Researcher: The target is a BIG2 domain-containing protein from Brevibacillus panacihumi: MMRLLFIDPHVRFVELTYGSFSFVTVITGKQVSMSISVIEERILELLSSNKNFVKLSVDNEQSITLNALYNDRTKADVSDEAKWTSSDEGIAVVKDGVITAISSGEVEIIAEYQGKTVTIYVTVTK

The starting binder is a nanobody: QVQLVESGGGLVQAGGSLRLSCAASGSLSGNNIMGWYRQAPGKQRELVAAIDSGGETFYADSVKGRFTLSRDNAKNTVYLQMNSLKPEDTAVYYCNVRDGRSYWGQGTQVTVSS

This is the structural model for those sequences.
Amino acid sequence: MMRLLFIDPHVRFVELTYGSFSFVTVITGKQVSMSISVIEERILELLSSNKNFVKLSVDNEQSITLNALYNDRTKADVSDEAKWTSSDEGIAVVKDGVITAISSGEVEIIAEYQGKTVTIYVTVTK
Amino acid sequence: QVQLVESGGGLVQAGGSLRLSCAASGSLSGNNIMGWYRQAPGKQRELVAAIDSGGETFYADSVKGRFTLSRDNAKNTVYLQMNSLKPEDTAVYYCNVRDGRSYWGQGTQVTVSS
Repeated sequence: MMRLLFIDPHVRFVELTYGSFSFVTVITGKQVSMSISVIEERILELLSSNKNFVKLSVDNEQSITLNALYNDRTKADVSDEAKWTSSDEGIAVVKDGVITAISSGEVEIIAEYQGKTVTIYVTVTK
Repeated sequence: QVQLVESGGGLVQAGGSLRLSCAASGSLSGNNIMGWYRQAPGKQRELVAAIDSGGETFYADSVKGRFTLSRDNAKNTVYLQMNSLKPEDTAVYYCNVRDGRSYWGQGTQVTVSS
């Protein structure tokens, strides 16, 4: 939490909270205020999925949750934000973490988010 | 920064056995997958087997029942026991670790003679 104080006798103290900051000053009898947003940049430390291995029958679906863990210990479900690819769309396809089985075979489903990847290994059976 | 050291390849007669090992140096997260891929001349690299940190395994259909994958989490080492080897198992075998990105070993040759 950052605190910015003005020592000018015409400036009221402003207590700033994390994220957004407001300054109030008085110039020649007028109250003037301004806002500053402080955005803390988070760094992605770990990308993980709730399942690594999936066995599906043709025409069935499996939803995968992709979680990001950041350096400030916050977590987020990033399944809708990740880029999802299938190594063989003839065997299984994926959209926003939902894997749909197409035909029998073995396939890798890859999620990429902010430079990190997770692989889900999928077997499709009839 | 993960480095992989593979060992255990070689020449073996059909029906024989080999054991591959791969030790990962460096820090791994608690959510990683270790495994083996193989590539025969003129073919695409293919998954052989994978094991997650909880010990759950995945095998290609071509090796099920013949190959066994295990890991020692304390040593960050994965082992591939290959039994009942066939000439079609001849390939360069690559250790792979997936931990936020993919890390690859340099490969070890396995040759199965008839």

Where does it sit?

Modeller: On a site made mostly of strands. The structures and binding outcomes here are all computed, not measured. Numbering is sequential along each chain, with no antibody scheme. Each round starts from the template, the best design so far.

Researcher: Take asparagine in place of Ala50, in CDR2, which rests against target Phe53 and Tyr121. Is that a stronger or weaker candidate?

Modeller: Far weaker, by prediction. No reliable pose emerges, probably because a polar amide is costly to bury against aromatic rings.

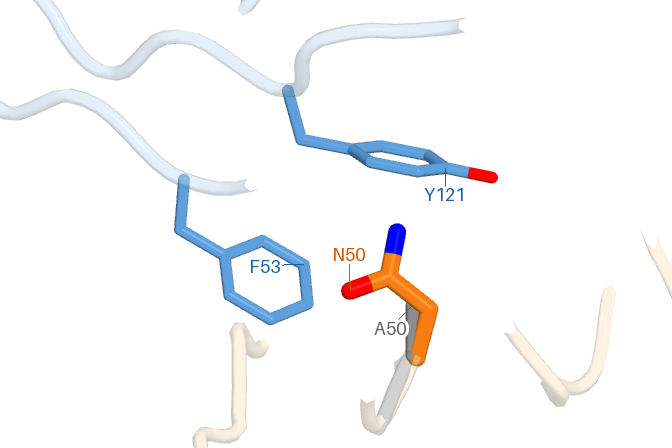
Asparagine (orange) in place of Ala50 (gray), overlaid on the template's pose, with target Phe53 and Tyr121 (blue). Here and below, any dashes link polar atoms that lie close in one sampled model; only those that persist from model to model count as bonds in the text.

Researcher: What happens to affinity with glutamate in place of Asn31, methionine in place of Glu56 and phenylalanine in place of Arg98? Asn31 in CDR1 touches target Ser48, and Glu56 in CDR2 touches target Phe53. Arg98 in CDR3 salt-bridges target Glu108 and hydrogen-bonds target Thr119 and Tyr121.

Modeller: Predicted affinity falls sharply. The binder sits differently, with Met56 on target Asn67, Phe98 on target Arg73 and Glu31 lacking a steady partner. Losing arginine's polar bonds may contribute.

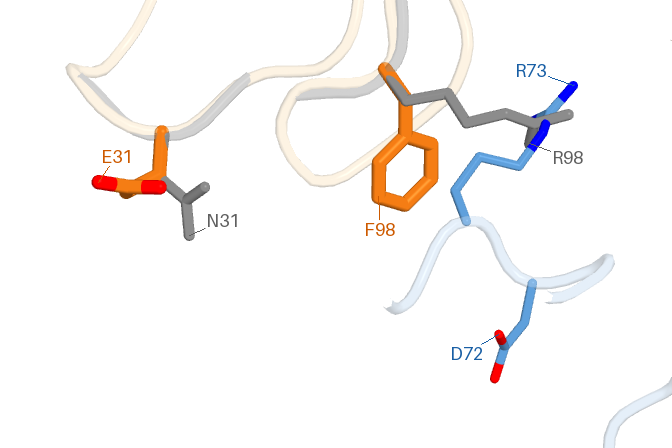
Phenylalanine in place of Arg98 and glutamate in place of Asn31, with target Asp72 and Arg73.

Researcher: Would leucine in place of Ala50, glutamine in place of Asp52 and tyrosine in place of Asn96 outcompete the template? Ala50 meets the aromatic pair, Asp52 in CDR2 hydrogen-bonds target Asn52 and touches target Phe53, and Asn96 in CDR3 grazes target Tyr121.

Modeller: No, it is predicted to lose badly. Its placement is uncertain; the larger side chains may together crowd those rings.

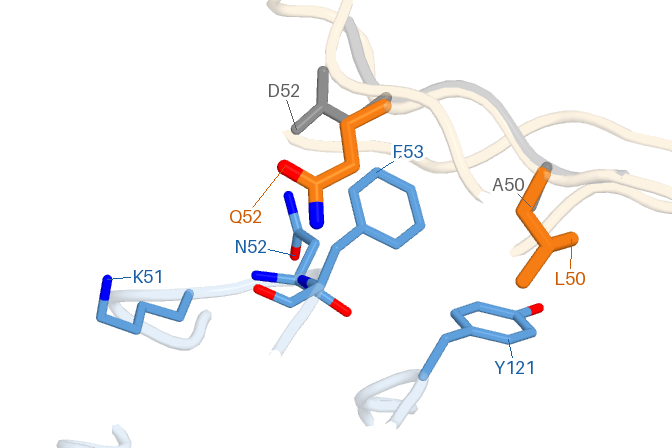
Glutamine in place of Asp52 and leucine in place of Ala50, overlaid on the template's pose, with target Asn52, Phe53 and Tyr121.

Researcher: Would leucine in place of Ser29, a CDR1 residue brushing target Leu46, be a step backward?

Modeller: Yes, predicted binding worsens. Leucine only skims target Glu45 and Leu46, which doesn't explain the loss.

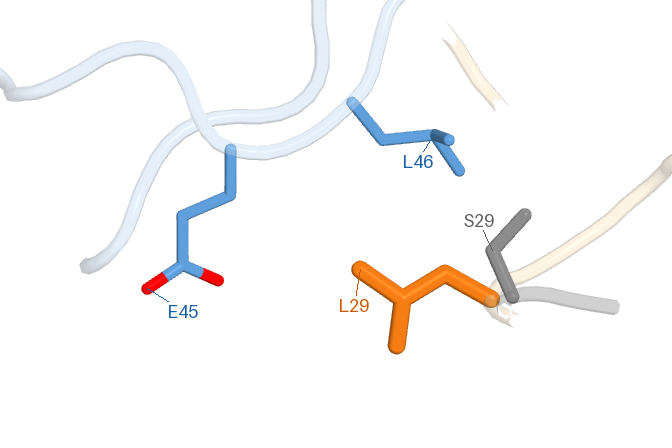
Leucine in place of Ser29, with target Glu45 and Leu46.

Researcher: Consider glycine in place of Ser29, histidine in place of Asn31 and isoleucine in place of Asp52. On the target, the serine brushes Leu46, the asparagine meets Ser48, and the aspartate engages Asn52 and Phe53. Stronger or weaker?

Modeller: Much weaker, the predictions suggest, with no dependable pose. Isoleucine cannot supply aspartate's hydrogen bond and glycine may loosen CDR1, but their effects aren't separable.

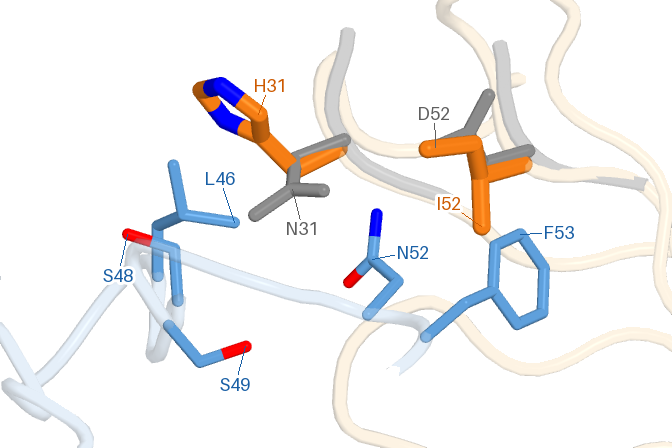
Histidine in place of Asn31 and isoleucine in place of Asp52, overlaid on the template's pose, with target Ser48, Asn52 and Phe53.

Researcher: What happens to affinity with just leucine in place of Asn31, which lies against target Ser48?

Modeller: Predicted affinity rises, and this becomes the template. Leu31 meets target Leu46, plausibly a favorable hydrophobic pairing, and binder Arg98 gains packing against target Tyr121.

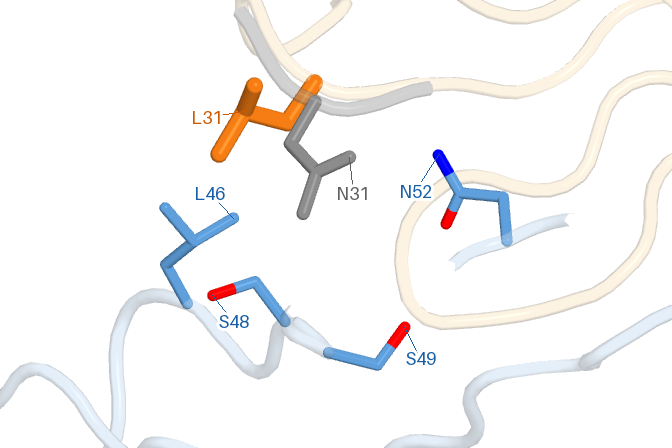
Leucine in place of Asn31, with target Leu46 and Ser48.

Researcher: Would asparagine in place of Gly100 outcompete that template? This CDR3 glycine bonds backbone to backbone with target Thr117.

Modeller: Yes, it is expected to, and it carries forward. Asn100 keeps that bond, hydrogen-bonds the backbone of target Leu47 and Thr117, and rests against target Leu47 and Lys116. That anchoring seems to outweigh losing binder Asp52's bond to target Asn52 and binder Arg98's new packing.

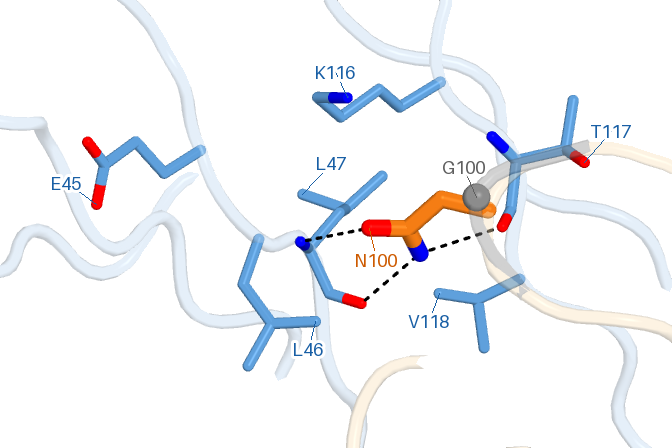
Asparagine in place of Gly100, with target Leu47, Lys116 and Thr117.

Researcher: Would phenylalanine in place of Ser29, threonine in place of Ile33 and arginine in place of Glu56 be a step backward? Ser29 grazes target Leu46, Ile33 in CDR1 contacts target Asn52 and Tyr121, and Glu56 meets target Phe53.

Modeller: Yes, modelled binding worsens greatly, and no convincing complex forms. Reduced hydrophobic packing at position 33 is one possible cause.

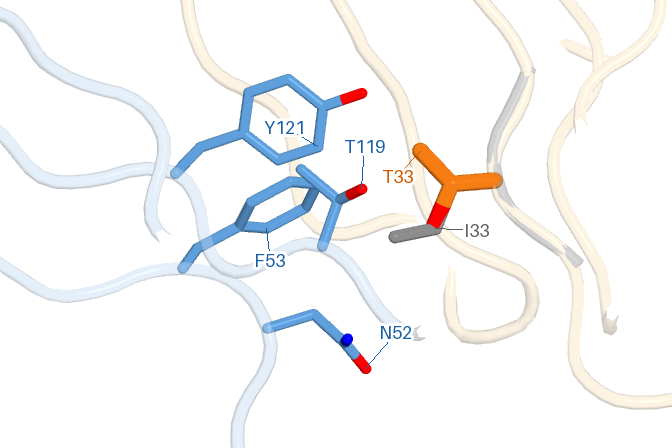
Threonine in place of Ile33, overlaid on the template's pose, with target Asn52 and Tyr121.

Researcher: Take glycine in place of Leu31, valine in place of Ala50 and lysine in place of Arg98. Leu31 now only brushes target Leu46 and Ser48, Ala50 meets the aromatic pair, and Arg98 bonds to target Glu108, Thr119 and Tyr121. Stronger or weaker?

Modeller: Stronger, by prediction, so all three enter the template. Gly31 has no steady contact, and Val50 sits against target Phe53 and Tyr121. Lys98 lacks the salt bridge but lies along target Thr119 and Tyr121, hydrogen-bonding the latter. Valine may fill the space better, though no substitution can be credited alone.

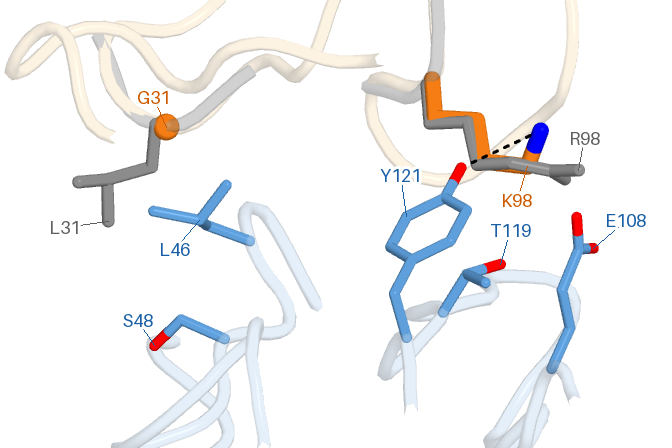
Lysine in place of Arg98 and glycine in place of Leu31, with target Leu46, Glu108, Thr119 and Tyr121.

Researcher: How does affinity respond to tryptophan in place of Phe58, a CDR2 residue nestled against target Phe53, Tyr121, Val122 and Thr123?

Modeller: Computed affinity falls steeply. The pose shifts and Trp58 finds no stable contact, suggesting the larger ring doesn't fit.

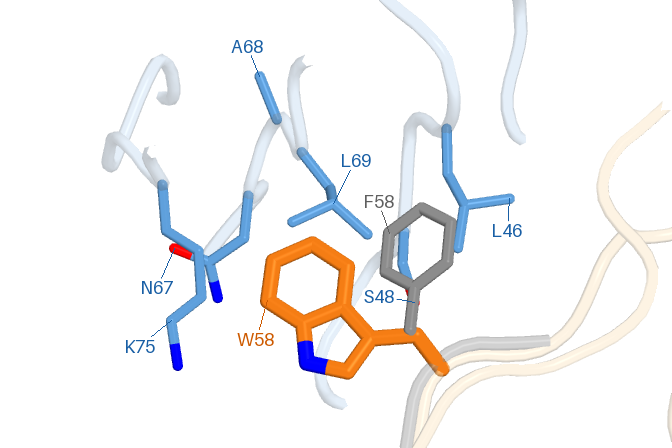
Tryptophan in place of Phe58, in the variant's pose, with target Leu46, Asn67 and Leu69.

Researcher: Would asparagine in place of Ser29, valine in place of Ile33 and phenylalanine in place of Tyr59 outcompete the template? Ser29 skims target Leu46, Ile33 contacts target Asn52 and Tyr121, and Tyr59 in CDR2 grazes target Glu106.

Modeller: Plausibly not; they are predicted to be evenly matched, so the template stays. Asn29 settles against target Leu46, Val33 loosens its contacts, Phe59 still grazes, and binder Asp52 regains its bond to target Asn52. Small gains and losses may cancel.

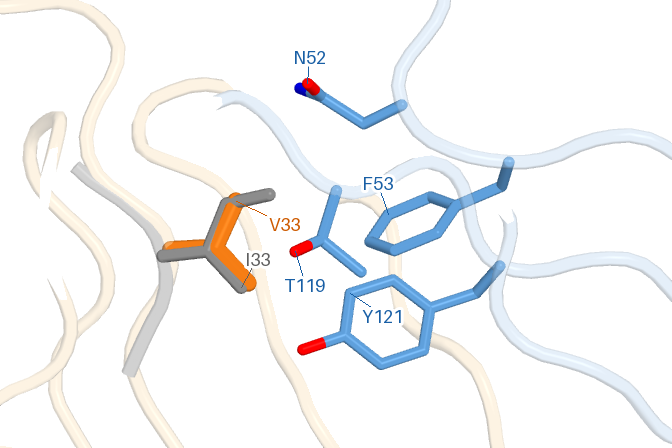
Valine in place of Ile33, with target Asn52 and Tyr121.

Researcher: Would threonine in place of Val50, leucine in place of Tyr59 and glutamate in place of Arg101 be a step backward? Val50 meets the aromatic pair, Tyr59 brushes target Glu106, and Arg101 in CDR3 brushes target Thr117.

Modeller: Yes, a large one for predicted binding, with no trustworthy pose. Polarity at position 50 is again a suspect, although the other substitutions could contribute.

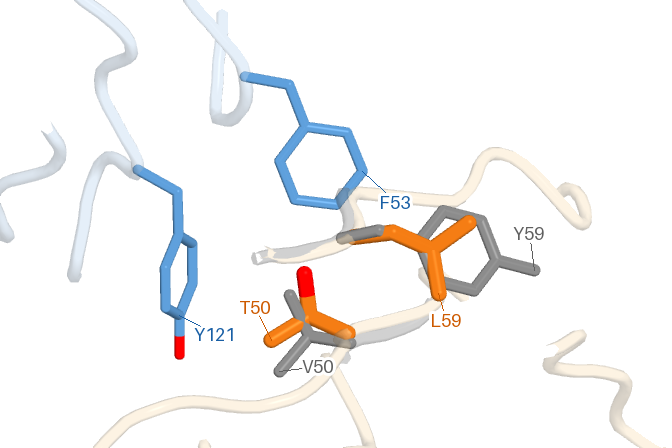
Threonine in place of Val50 and leucine in place of Tyr59, overlaid on the template's pose, with target Phe53 and Tyr121.

Researcher: Consider threonine in place of Ser29, isoleucine in place of Val50 and leucine in place of Phe58. Ser29 grazes target Leu46; the others share the aromatic pair, Phe58 also reaching target Val122 and Thr123. Stronger or weaker?

Modeller: Far weaker, as modelled. Thr29 meets target Leu46 and Ile50 keeps both rings, but Leu58 hardly reaches target Tyr121 and Thr123. In the binder's framework, Leu47 loses target Tyr121 and Asp61 loses its backbone bond to target Glu106. Removing phenylalanine's broad ring may loosen this whole side.

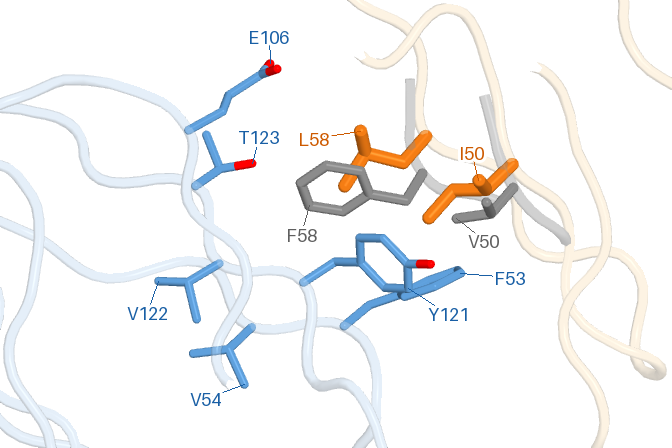
Leucine in place of Phe58 and isoleucine in place of Val50, with target Phe53, Tyr121 and Thr123.

Researcher: What happens to affinity with serine in place of Ile33, which leans on target Asn52 and Tyr121?

Modeller: Predicted affinity drops heavily. The binder adopts another pose, with Ser33 hydrogen-bonding target Arg73. Serine is probably too small and polar to preserve the original packing.

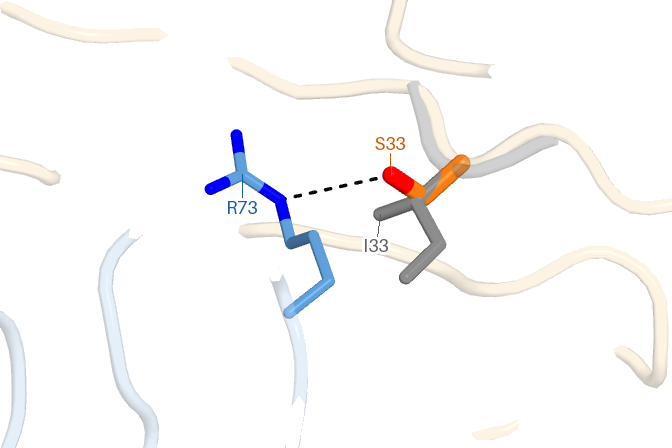
Serine in place of Ile33, in the variant's pose, with target Arg73.

Researcher: Would valine in place of Asn100 outcompete the template? The asparagine bonds to the backbone of target Leu47 and Thr117 and touches target Lys116.

Modeller: No, it is expected to lose by a wide margin. Val100 merely grazes target Leu46. Target Glu106 gains packing from binder Phe58 and a salt bridge from binder Lys64, apparently too little to replace the amide's hydrogen bonds.

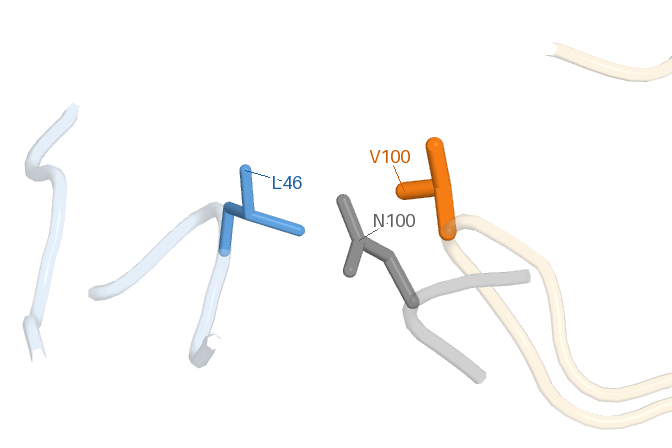
Valine in place of Asn100, in the variant's pose, with target Leu46.

Researcher: Would methionine in place of Thr57, a CDR2 residue skimming target Phe53, be a step backward?

Modeller: No, predicted binding more or less stands still, and the template stays. Methionine also just skims that ring, so this position seems peripheral.

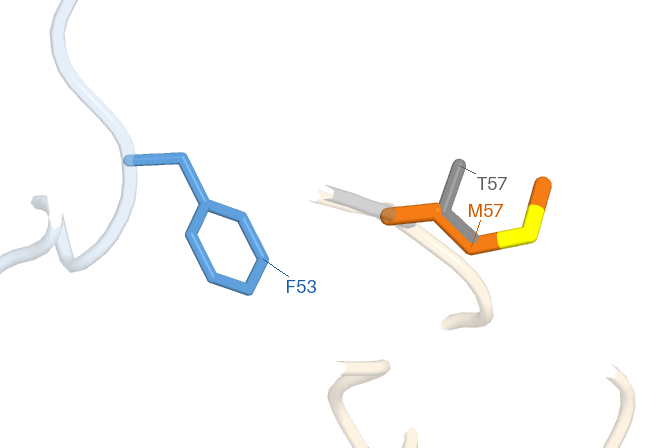
Methionine in place of Thr57, with target Phe53.

Researcher: Take aspartate in place of Phe58, whose ring contacts target Phe53, Tyr121, Val122 and Thr123. Stronger or weaker?

Modeller: Much weaker, the predictions indicate. No pose is well supported, probably because a short, charged side chain suits this largely hydrophobic patch poorly.

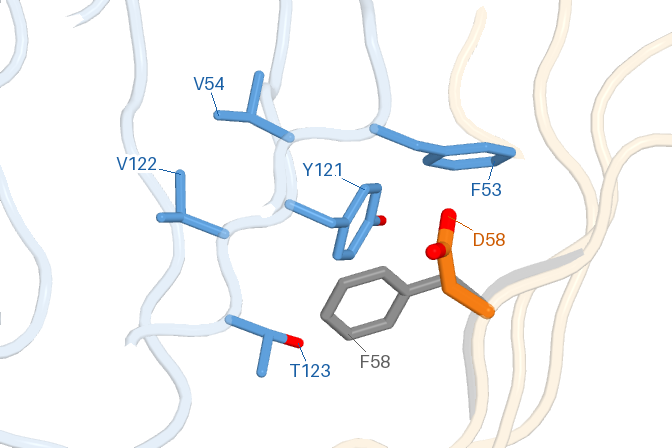
Aspartate in place of Phe58, overlaid on the template's pose, with target Phe53, Tyr121, Val122 and Thr123.

Researcher: What happens to affinity with proline in place of Ile33, the residue against target Asn52 and Tyr121?

Modeller: Modelled affinity falls sharply. The pose shifts and Pro33 only brushes target Asn52. Binder Tyr37 and Lys98 lose their hydrogen bonds to target Tyr121, and the lysine loses its packing there too. Proline may distort the backbone as well as remove bulk.

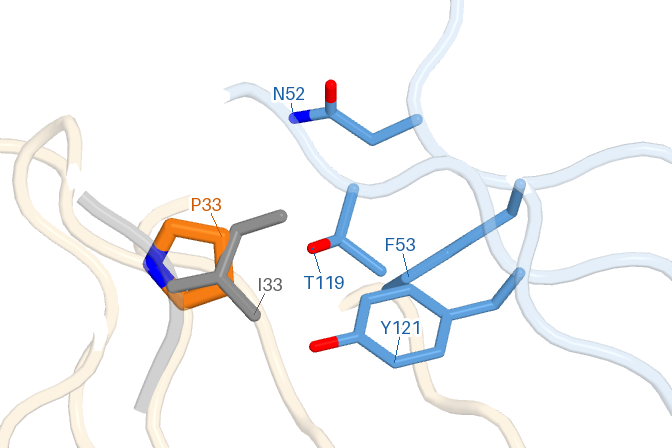
Proline in place of Ile33, with target Asn52 and Tyr121.

Researcher: Which design comes out best?

Modeller: The one with glycine in place of Asn31, valine in place of Ala50, lysine in place of Arg98 and asparagine in place of Gly100. It is predicted to bind far better than the starting nanobody, with a confidently modelled interface.

Its sequence is: QVQLVESGGGLVQAGGSLRLSCAASGSLSGGNIMGWYRQAPGKQRELVAVIDSGGETFYADSVKGRFTLSRDNAKNTVYLQMNSLKPEDTAVYYCNVKDNRSYWGQGTQVTVSS

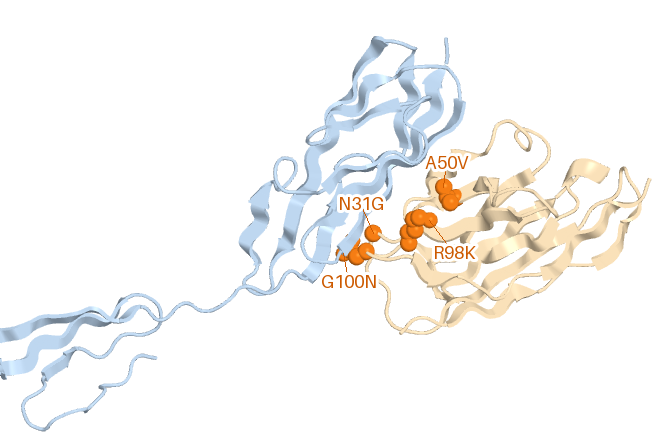
The whole final complex, with the target pale blue, the binder pale orange and side chains that differ from the start as orange spheres.

Researcher: What does this target want from a binder?

Modeller: The predictions favor closely fitted hydrophobic side chains around target Phe53 and Tyr121: isoleucine at binder position 33, something small and nonpolar such as valine at 50, and phenylalanine at 58. They also favor asparagine at 100, whose amide can bond to the target's backbone. Lysine or arginine at 98 hydrogen-bonds target Tyr121, and arginine's salt bridge appears dispensable. Binder framework residues Tyr37, Leu47 and Asp61 add contacts, though no round varies them.

The predictions argue against asparagine at 50, serine or proline at 33, tryptophan or aspartate at 58, and valine at 100. Around the target's aromatic pair, fit seems to matter as much as hydrophobicity.